Binder substitutions at the surface of a bacterial phosphohistidine phosphatase

The binder covers a varied stretch of this bacterial phosphohistidine phosphatase: a cluster of arginines and histidines, a loop bearing a tryptophan, and a leucine and proline patch bordered by acidic residues.

Target sequence: MKTLTLLRHAKSSWDDSVPRDFDRPLNRKGERAAATMGGHLKAQAMQFDHVVASPAVRCVETLEKFWDGYGTTMSPVWDKRIYLASCVTLLDVVHDAPASSAHLLMVGHNPGLEDLALLLTPADGDDSLRRVLEEKFPTATVAELQFEVDDWGDIKPRTGRLTRFIRPRDVDPALGPDQG

Starting design, a helical minibinder of 74 residues: HYLRFFLFNYFDEEDIREMRALLERGGAESLALLRFYLSRYSRRFNAQSEAAFAYFLENSDEYLEFFRRRRRRR

Computed backbone of the complex, before any changes:
Amino acid sequence: MKTLTLLRHAKSSWDDSVPRDFDRPLNRKGERAAATMGGHLKAQAMQFDHVVASPAVRCVETLEKFWDGYGTTMSPVWDKRIYLASCVTLLDVVHDAPASSAHLLMVGHNPGLEDLALLLTPADGDDSLRRVLEEKFPTATVAELQFEVDDWGDIKPRTGRLTRFIRPRDVDPALGPDQG
Amino acid sequence: HYLRFFLFNYFDEEDIREMRALLERGGAESLALLRFYLSRYSRRFNAQSEAAFAYFLENSDEYLEFFRRRRRRR
Repeated sequence: MKTLTLLRHAKSSWDDSVPRDFDRPLNRKGERAAATMGGHLKAQAMQFDHVVASPAVRCVETLEKFWDGYGTTMSPVWDKRIYLASCVTLLDVVHDAPASSAHLLMVGHNPGLEDLALLLTPADGDDSLRRVLEEKFPTATVAELQFEVDDWGDIKPRTGRLTRFIRPRDVDPALGPDQG
Repeated sequence: HYLRFFLFNYFDEEDIREMRALLERGGAESLALLRFYLSRYSRRFNAQSEAAFAYFLENSDEYLEFFRRRRRRR
């Protein structure tokens, strides 16, 4: 069995002085949301044995704050392919995960992460988590997918089960987009 | 105006930033991602995704200014 956990980077700065999108850092709300999500996943006993992330600054900072909340750290593999990637490219990254790993954390961007989560889960179920995902995949949000496969390369469209979908506002209402 | 109301009420600041970054990067993959993102919300209001895409291409600076004004208002 393989478990894929998708983390969309936390809310970034709207500062026009940053010349490239790649370099946009987190804002303060984003930093708090990332740390809060790290602490929550630790409390849920979620564990990871491999981490792959976009090297964009907001993903780097998301992971730094996430580990602060989680209480331990793991060194990610920084993979430039994840930066603003399509779901097809993201799936290639998933297929490249080490055969010995079973619990992958991927940190990336929308719309590719949202599209990937939808691609990998059945559309025809009465899955309440999928309905929430279909409406929006917010920043700092975690989607956990489980696959009854032996190899990462066997992960295909509609073969996963969405087992968790956790938004910052589900953990702390002050972190919702409507609450500033 | 229908497209303006629809698009500006469904996408947040981060979404617009990501959509703008895809537009600036360009290329077939970036534009396909942008079309996908725009189409996810247009179907809910029976709007055509190509019309939403064309509107975003013509008005991307207005999208950014919309969120700057909201920030200044607060």

All structures and outcomes here are computed, and none is confirmed by experiment. Each design is made from the baseline, the best design so far, and compared with it. Target residues are marked as such, and all others belong to the binder.

Design 1. Do E13V and F36R improve predicted binding to the target?

Result: Yes. In helix 2, V13 gives up the glutamate's salt bridge to target K11 but still rests against target W14. In helix 3, F36 lies against target D115, and R36 forms a salt bridge there instead, while R40 loses a hydrogen bond to the backbone of target E134. Both new side chains plausibly suit their neighbours, so either could be responsible. This becomes the baseline.

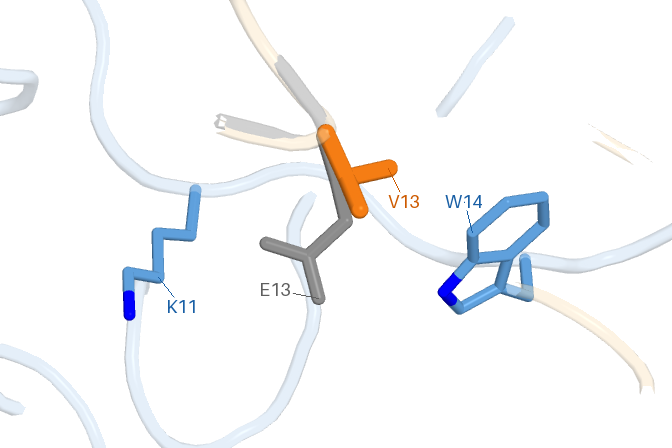
E13V beside target K11 and W14, with the old side chain gray, the new one orange and target residues blue. In every panel, a dashed line is a polar contact in that particular model; some don't hold up in repeat predictions, and the text doesn't count them.

Design 2. What is the predicted binding outcome of E18G and R74N?

Result: A large reduction. E18, in helix 2, pairs with target R8, hydrogen bonds to target H9 and touches target N110. Glycine keeps none of this and generally weakens helices. The loop substitution R74N also removes a hydrogen bond to the backbone of target G180, though losing E18 seems costlier.

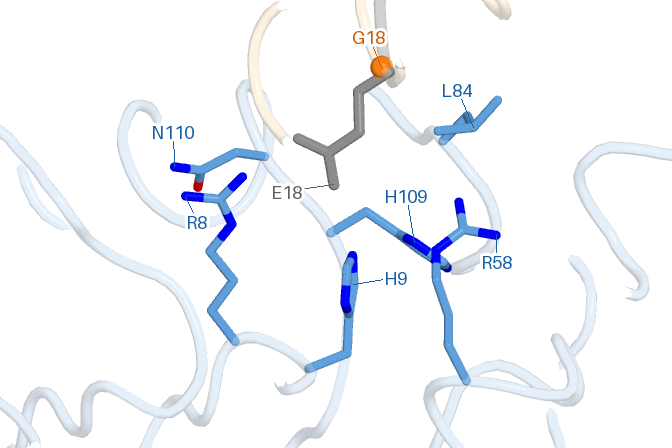
E18G among target R8, H9, R58 and N110.

Design 3. How would E14N and R68N change the modelled interaction?

Result: They would weaken it greatly, leaving the binder without a reliable placement. E14, in helix 2, hydrogen bonds to target S12 and lies against target H9 and T139. R68, in helix 4, touches target W14 and pairs with target D16. Asparagine is shorter and neutral, so lost reach or charge at either site could explain this.

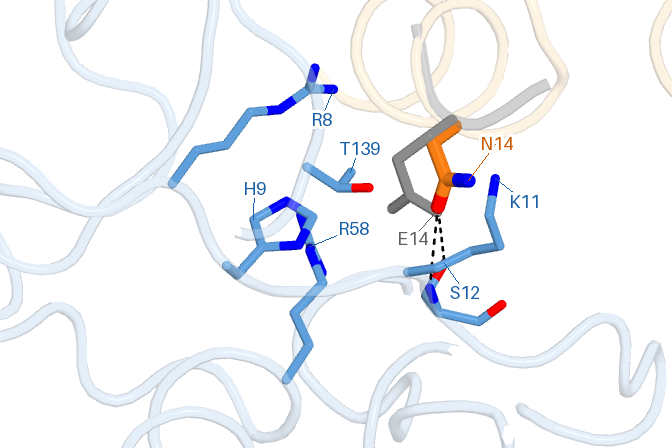
E14N near target H9, S12, R58 and T139.

Design 4. Do D15E and R25L improve predicted binding?

Result: No, they make it much worse, and the binder's position becomes uncertain. In helix 2, D15 forms salt bridges with target R8 and K136, while R25 hydrogen bonds to the backbone of target Y83 and L84. Glutamate keeps the charge but may be too long, and a leucine side chain cannot donate hydrogen bonds.

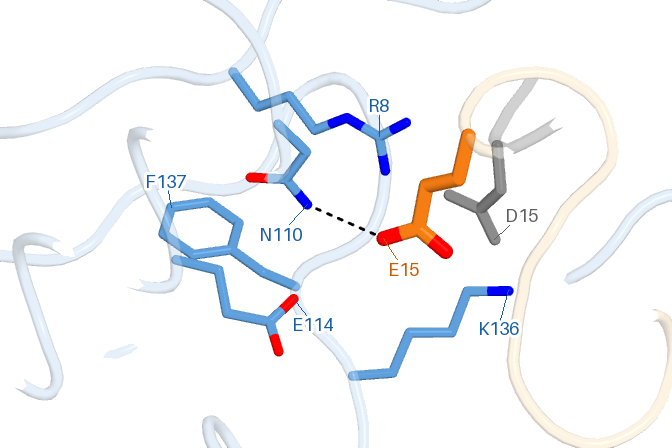
D15E near target R8, N110 and K136.

Design 5. What is the expected binding outcome of E29L and Y37L?

Result: A steep reduction, with no dependable arrangement of the complex. Both sit in helix 3, where E29 only grazes target S86 and T89, and Y37 rests on target P111. The leucines remove a charge and an aromatic ring, but these modest contacts do not explain so large a loss.

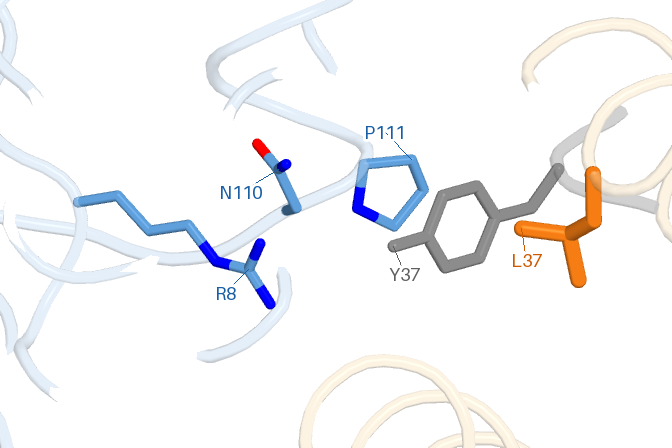
Y37L near target R8, N110 and P111.

Design 6. How would Y37F and R44Y change the predicted interaction?

Result: They would weaken it sharply. F37 still meets target P111, and L33 gains contact with target A85, but Y44 in helix 3 loses the arginine's contact with target E135. The cause could be the missing positive charge near that acid or the missing hydroxyl at position 37.

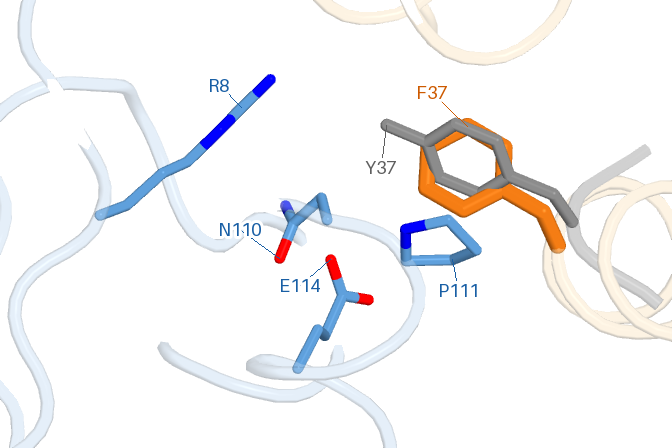
Y37F near target P111 and E114.

Design 7. Do A52L and F67M improve computed binding?

Result: Yes. Both lie in helix 4. Position 52 makes no lasting target contact before or after, and flexible M67 replaces the ring against target W14. Elsewhere, E18 gains packing with target H9, a salt bridge to target R58 and a hydrogen bond to target H109, while R36 loses its bridge to target D115. The gain may therefore come indirectly, from better seating of E18. Both substitutions enter the baseline.

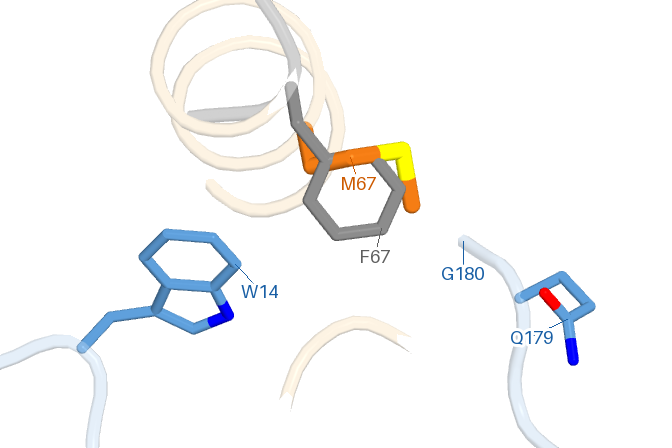
F67M beside target W14, Q179 and G180.

Design 8. What is the predicted binding outcome of E18A and Y37R?

Result: A large reduction, and the binder cannot be placed with confidence. Alanine cannot reproduce the bonds from E18 to target R8, R58, H9 and H109. Y37R also replaces a ring that touches target P111 and hydrogen bonds to target E114. As in design 2, the basic cluster appears to need its acidic partner.

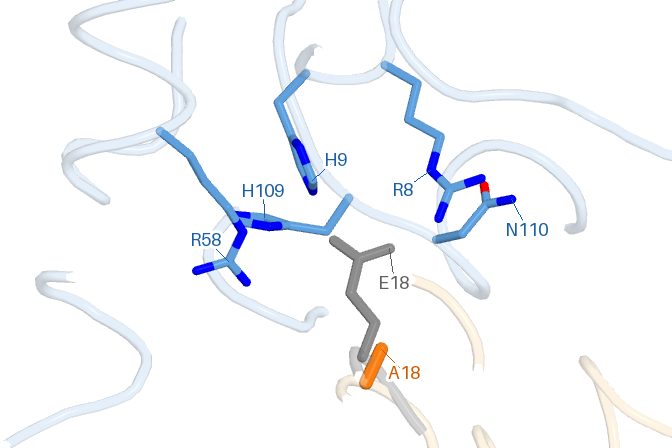
E18A, with the variant laid onto the earlier design's pose, among target R8, H9, R58 and H109.

Design 9. How would D12A and L22Q change the modelled interaction?

Result: They would weaken it severely, and no trustworthy pose emerges. The loop residue D12 forms a salt bridge with target K136, and L22 in helix 2 sits against target P111. Alanine removes the charge and glutamine brings a polar group to a nonpolar contact, so either may be harmful.

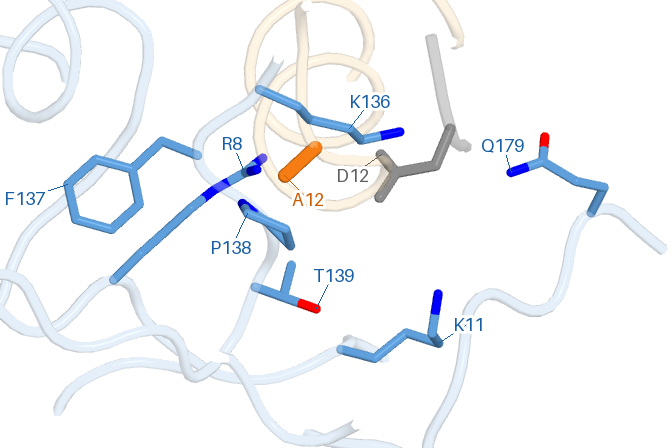
D12A, with the variant laid onto the earlier design's pose, near target R8, K136 and T139.

Design 10. Do L64F and R71K improve predicted binding?

Result: No, they make it worse. In helix 4, K71 retains contact with target W14, but F64 only brushes the ring that leucine sits against. R36 recovers its bridge to target D115, while E18 loses the contacts gained in design 7. This suggests that the seating of E18 matters more than that bridge.

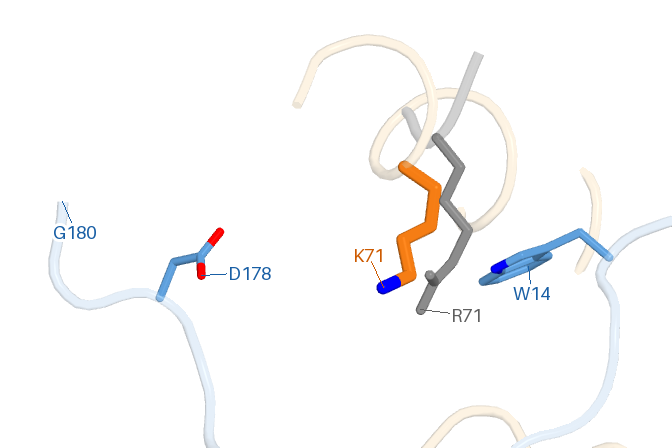
R71K beside target W14, D178 and G180.

Design 11. What is the computed binding outcome of E14L and R17K?

Result: A major reduction, with the binder's placement unresolved. In this baseline E14 pairs with target R24 and R58 and hydrogen bonds to target S12, which leucine cannot do. R17, in helix 2, bonds to the backbone of target S12 and S13. Lysine keeps its charge but lacks the broad, branched tip that probably suits this loop.

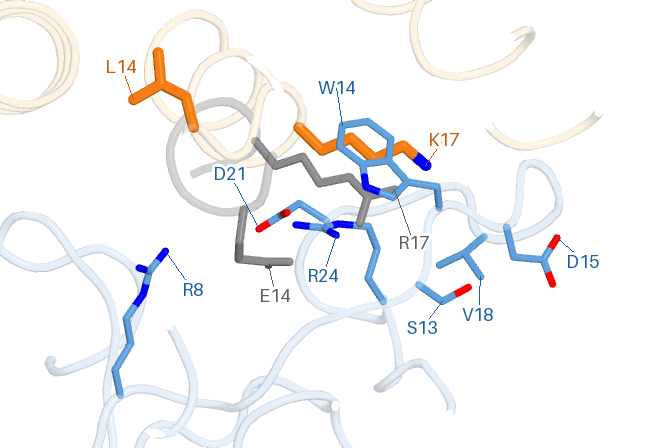
R17K and E14L near target R8, S13, W14 and R24.

Design 12. How would Y10M and R17P change the predicted interaction?

Result: They would weaken it greatly. M10, in helix 1, loses hydrogen bonds to target E135 and K136. P17 still touches target W14 and R24 but drops the bonds to target S12 and S13. The binder shifts, gaining contacts with target L84 while E18 loses its bridge to target R8 and D15 its bridge to target K136. Proline may distort helix 2.

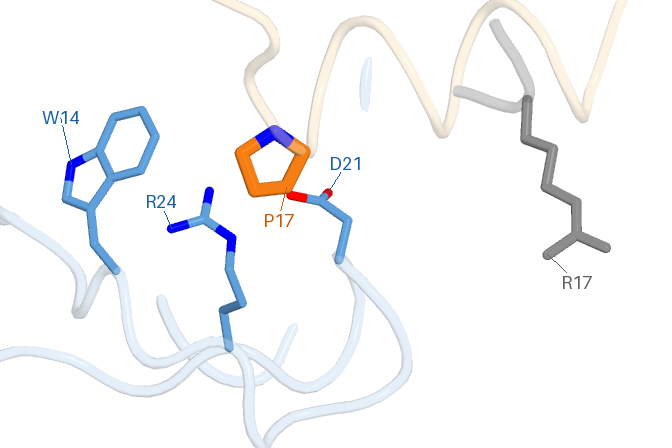
R17P, with the old binder laid onto the new pose, near target W14, D21 and R24.

Design 13. Do E18L and Y37K improve modelled binding?

Result: No, they make it far worse, with no convincing pose. Leucine offers bulk but no charge or hydrogen bonding to the target's basic cluster, and lysine removes the ring beside target P111 and E114. Glycine, alanine and leucine at position 18 all accompany large losses, implicating the carboxylate, although none is tested alone.

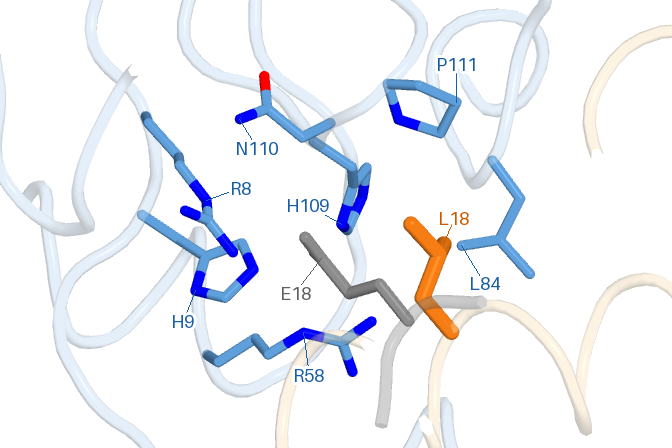
E18L among target R8, H9, R58 and H109.

Design 14. What is the predicted binding outcome of D15V and R44S?

Result: A large reduction, and the binder adopts a different pose. V15 loses the salt bridges to target R8 and K136, whereas S44 loses only a glancing contact with target E135. Together with design 4, this suggests that both the charge and length of D15 matter.

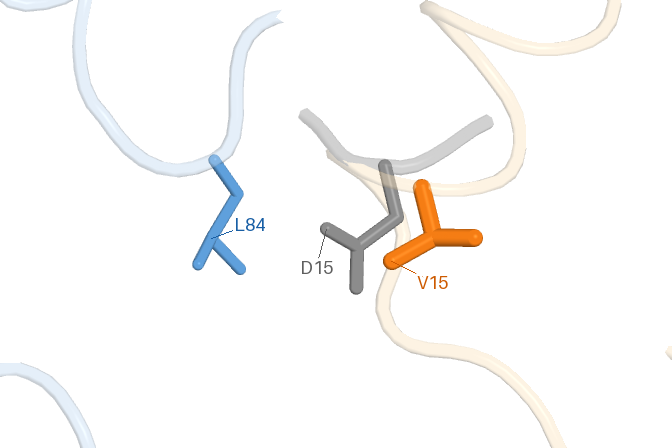
D15V, with the old binder laid onto the new pose, shown with target L84.

Design 15. How would D12E and L33T change the computed interaction?

Result: They would strengthen it. E12 trades the salt bridge with target K136 for contact with target P177. In helix 3, the smaller T33 leaves target S86 but stays against target P111. A21, L22 and R25 all gain contact with target L84, so closer packing of helix 2 may explain the improvement. This becomes the baseline.

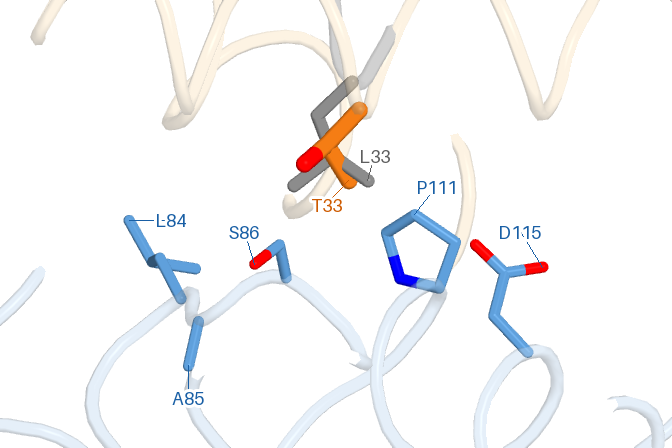
L33T near target L84, S86 and P111.

Design 16. Do R25I and Y37A improve predicted binding?

Result: No, they are roughly neutral, and the baseline stays. I25 loses the hydrogen bonds to the backbone of target Y83 and L84, while A37 keeps contact with target P111 but not target E114. Y10 and A21 also lose contacts, but new bonds from E12 to target R8 and T139 may compensate. Neither R25 nor Y37 is indispensable here, which cautions against blaming earlier losses on their removal alone.

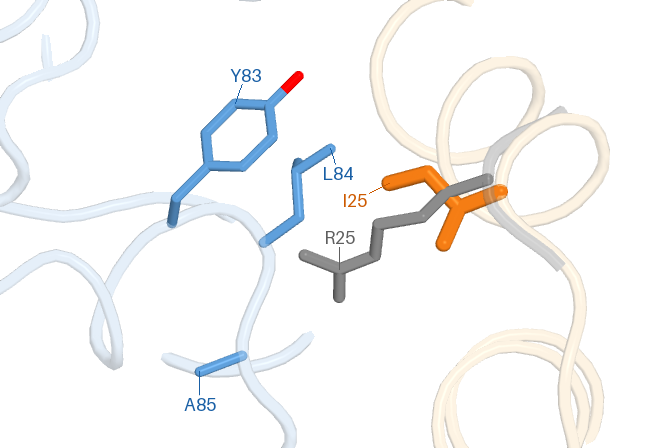
R25I beside target Y83, L84 and A85.

Design 17. What is the expected binding outcome of Y10A and M67Y?

Result: A reduction. A10 keeps its backbone hydrogen bond to target K136, and Y67 still meets target W14. A21 loses contact with target L84, while Y41 and R44 gain bonds to the backbone of target E135. These mixed changes offer no clear explanation.

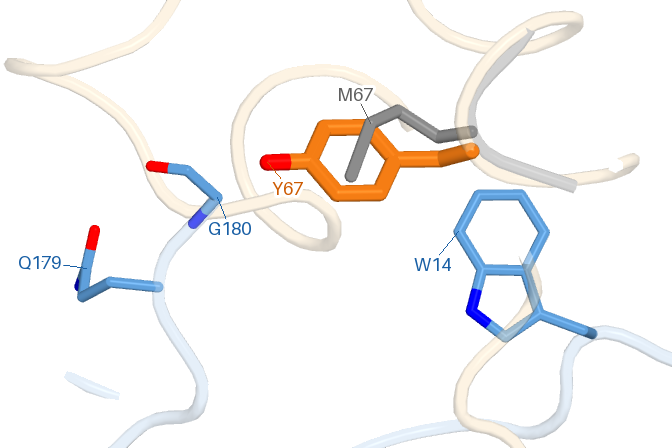
M67Y beside target W14, Q179 and G180.

The best overall is design 15, which carries D12E, E13V, L33T, F36R, A52L and F67M. Its interface is confidently modelled, and its predicted binding is far better than that of the starting design.

Final sequence: HYLRFFLFNYFEVEDIREMRALLERGGAESLATLRRYLSRYSRRFNAQSEALFAYFLENSDEYLEFMRRRRRRR

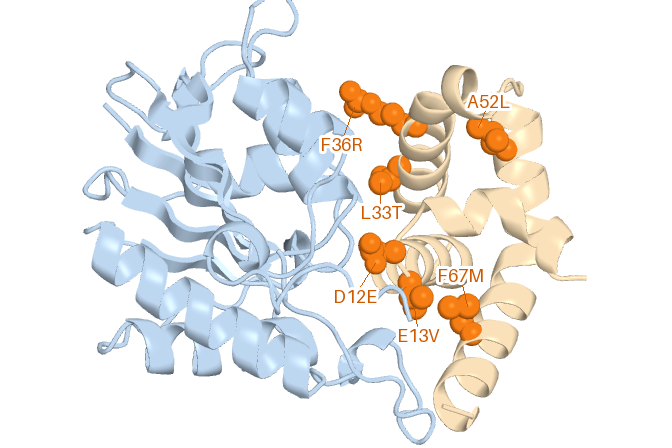
The final complex, with the target pale blue, the binder pale orange and side chains that differ from the start as orange spheres.

The predictions favor an interface carried by acids on helix 2: E14 beside target S12 and R24, D15 between target R8 and K136, and E18 among target R8, H9, R58 and H109. R17 supports them by donating hydrogen bonds to the backbone of target S12 and S13. Around this centre, they favor nonpolar packing, with V13 and M67 on target W14 and A21 and L22 at the patch formed by target L84 and P111. R68 and R40 supply positive partners for target D16 and E114, respectively.

Because the substitutions come in pairs, individual preferences remain inferences. Positions 12 and 33 accept glutamate and threonine, and position 67 fares better in designs with methionine than with an aromatic ring. The predictions argue against neutralizing the central acids, lengthening D15, putting proline in helix 2, or gaining a peripheral salt bridge at the expense of the contacts made by E18.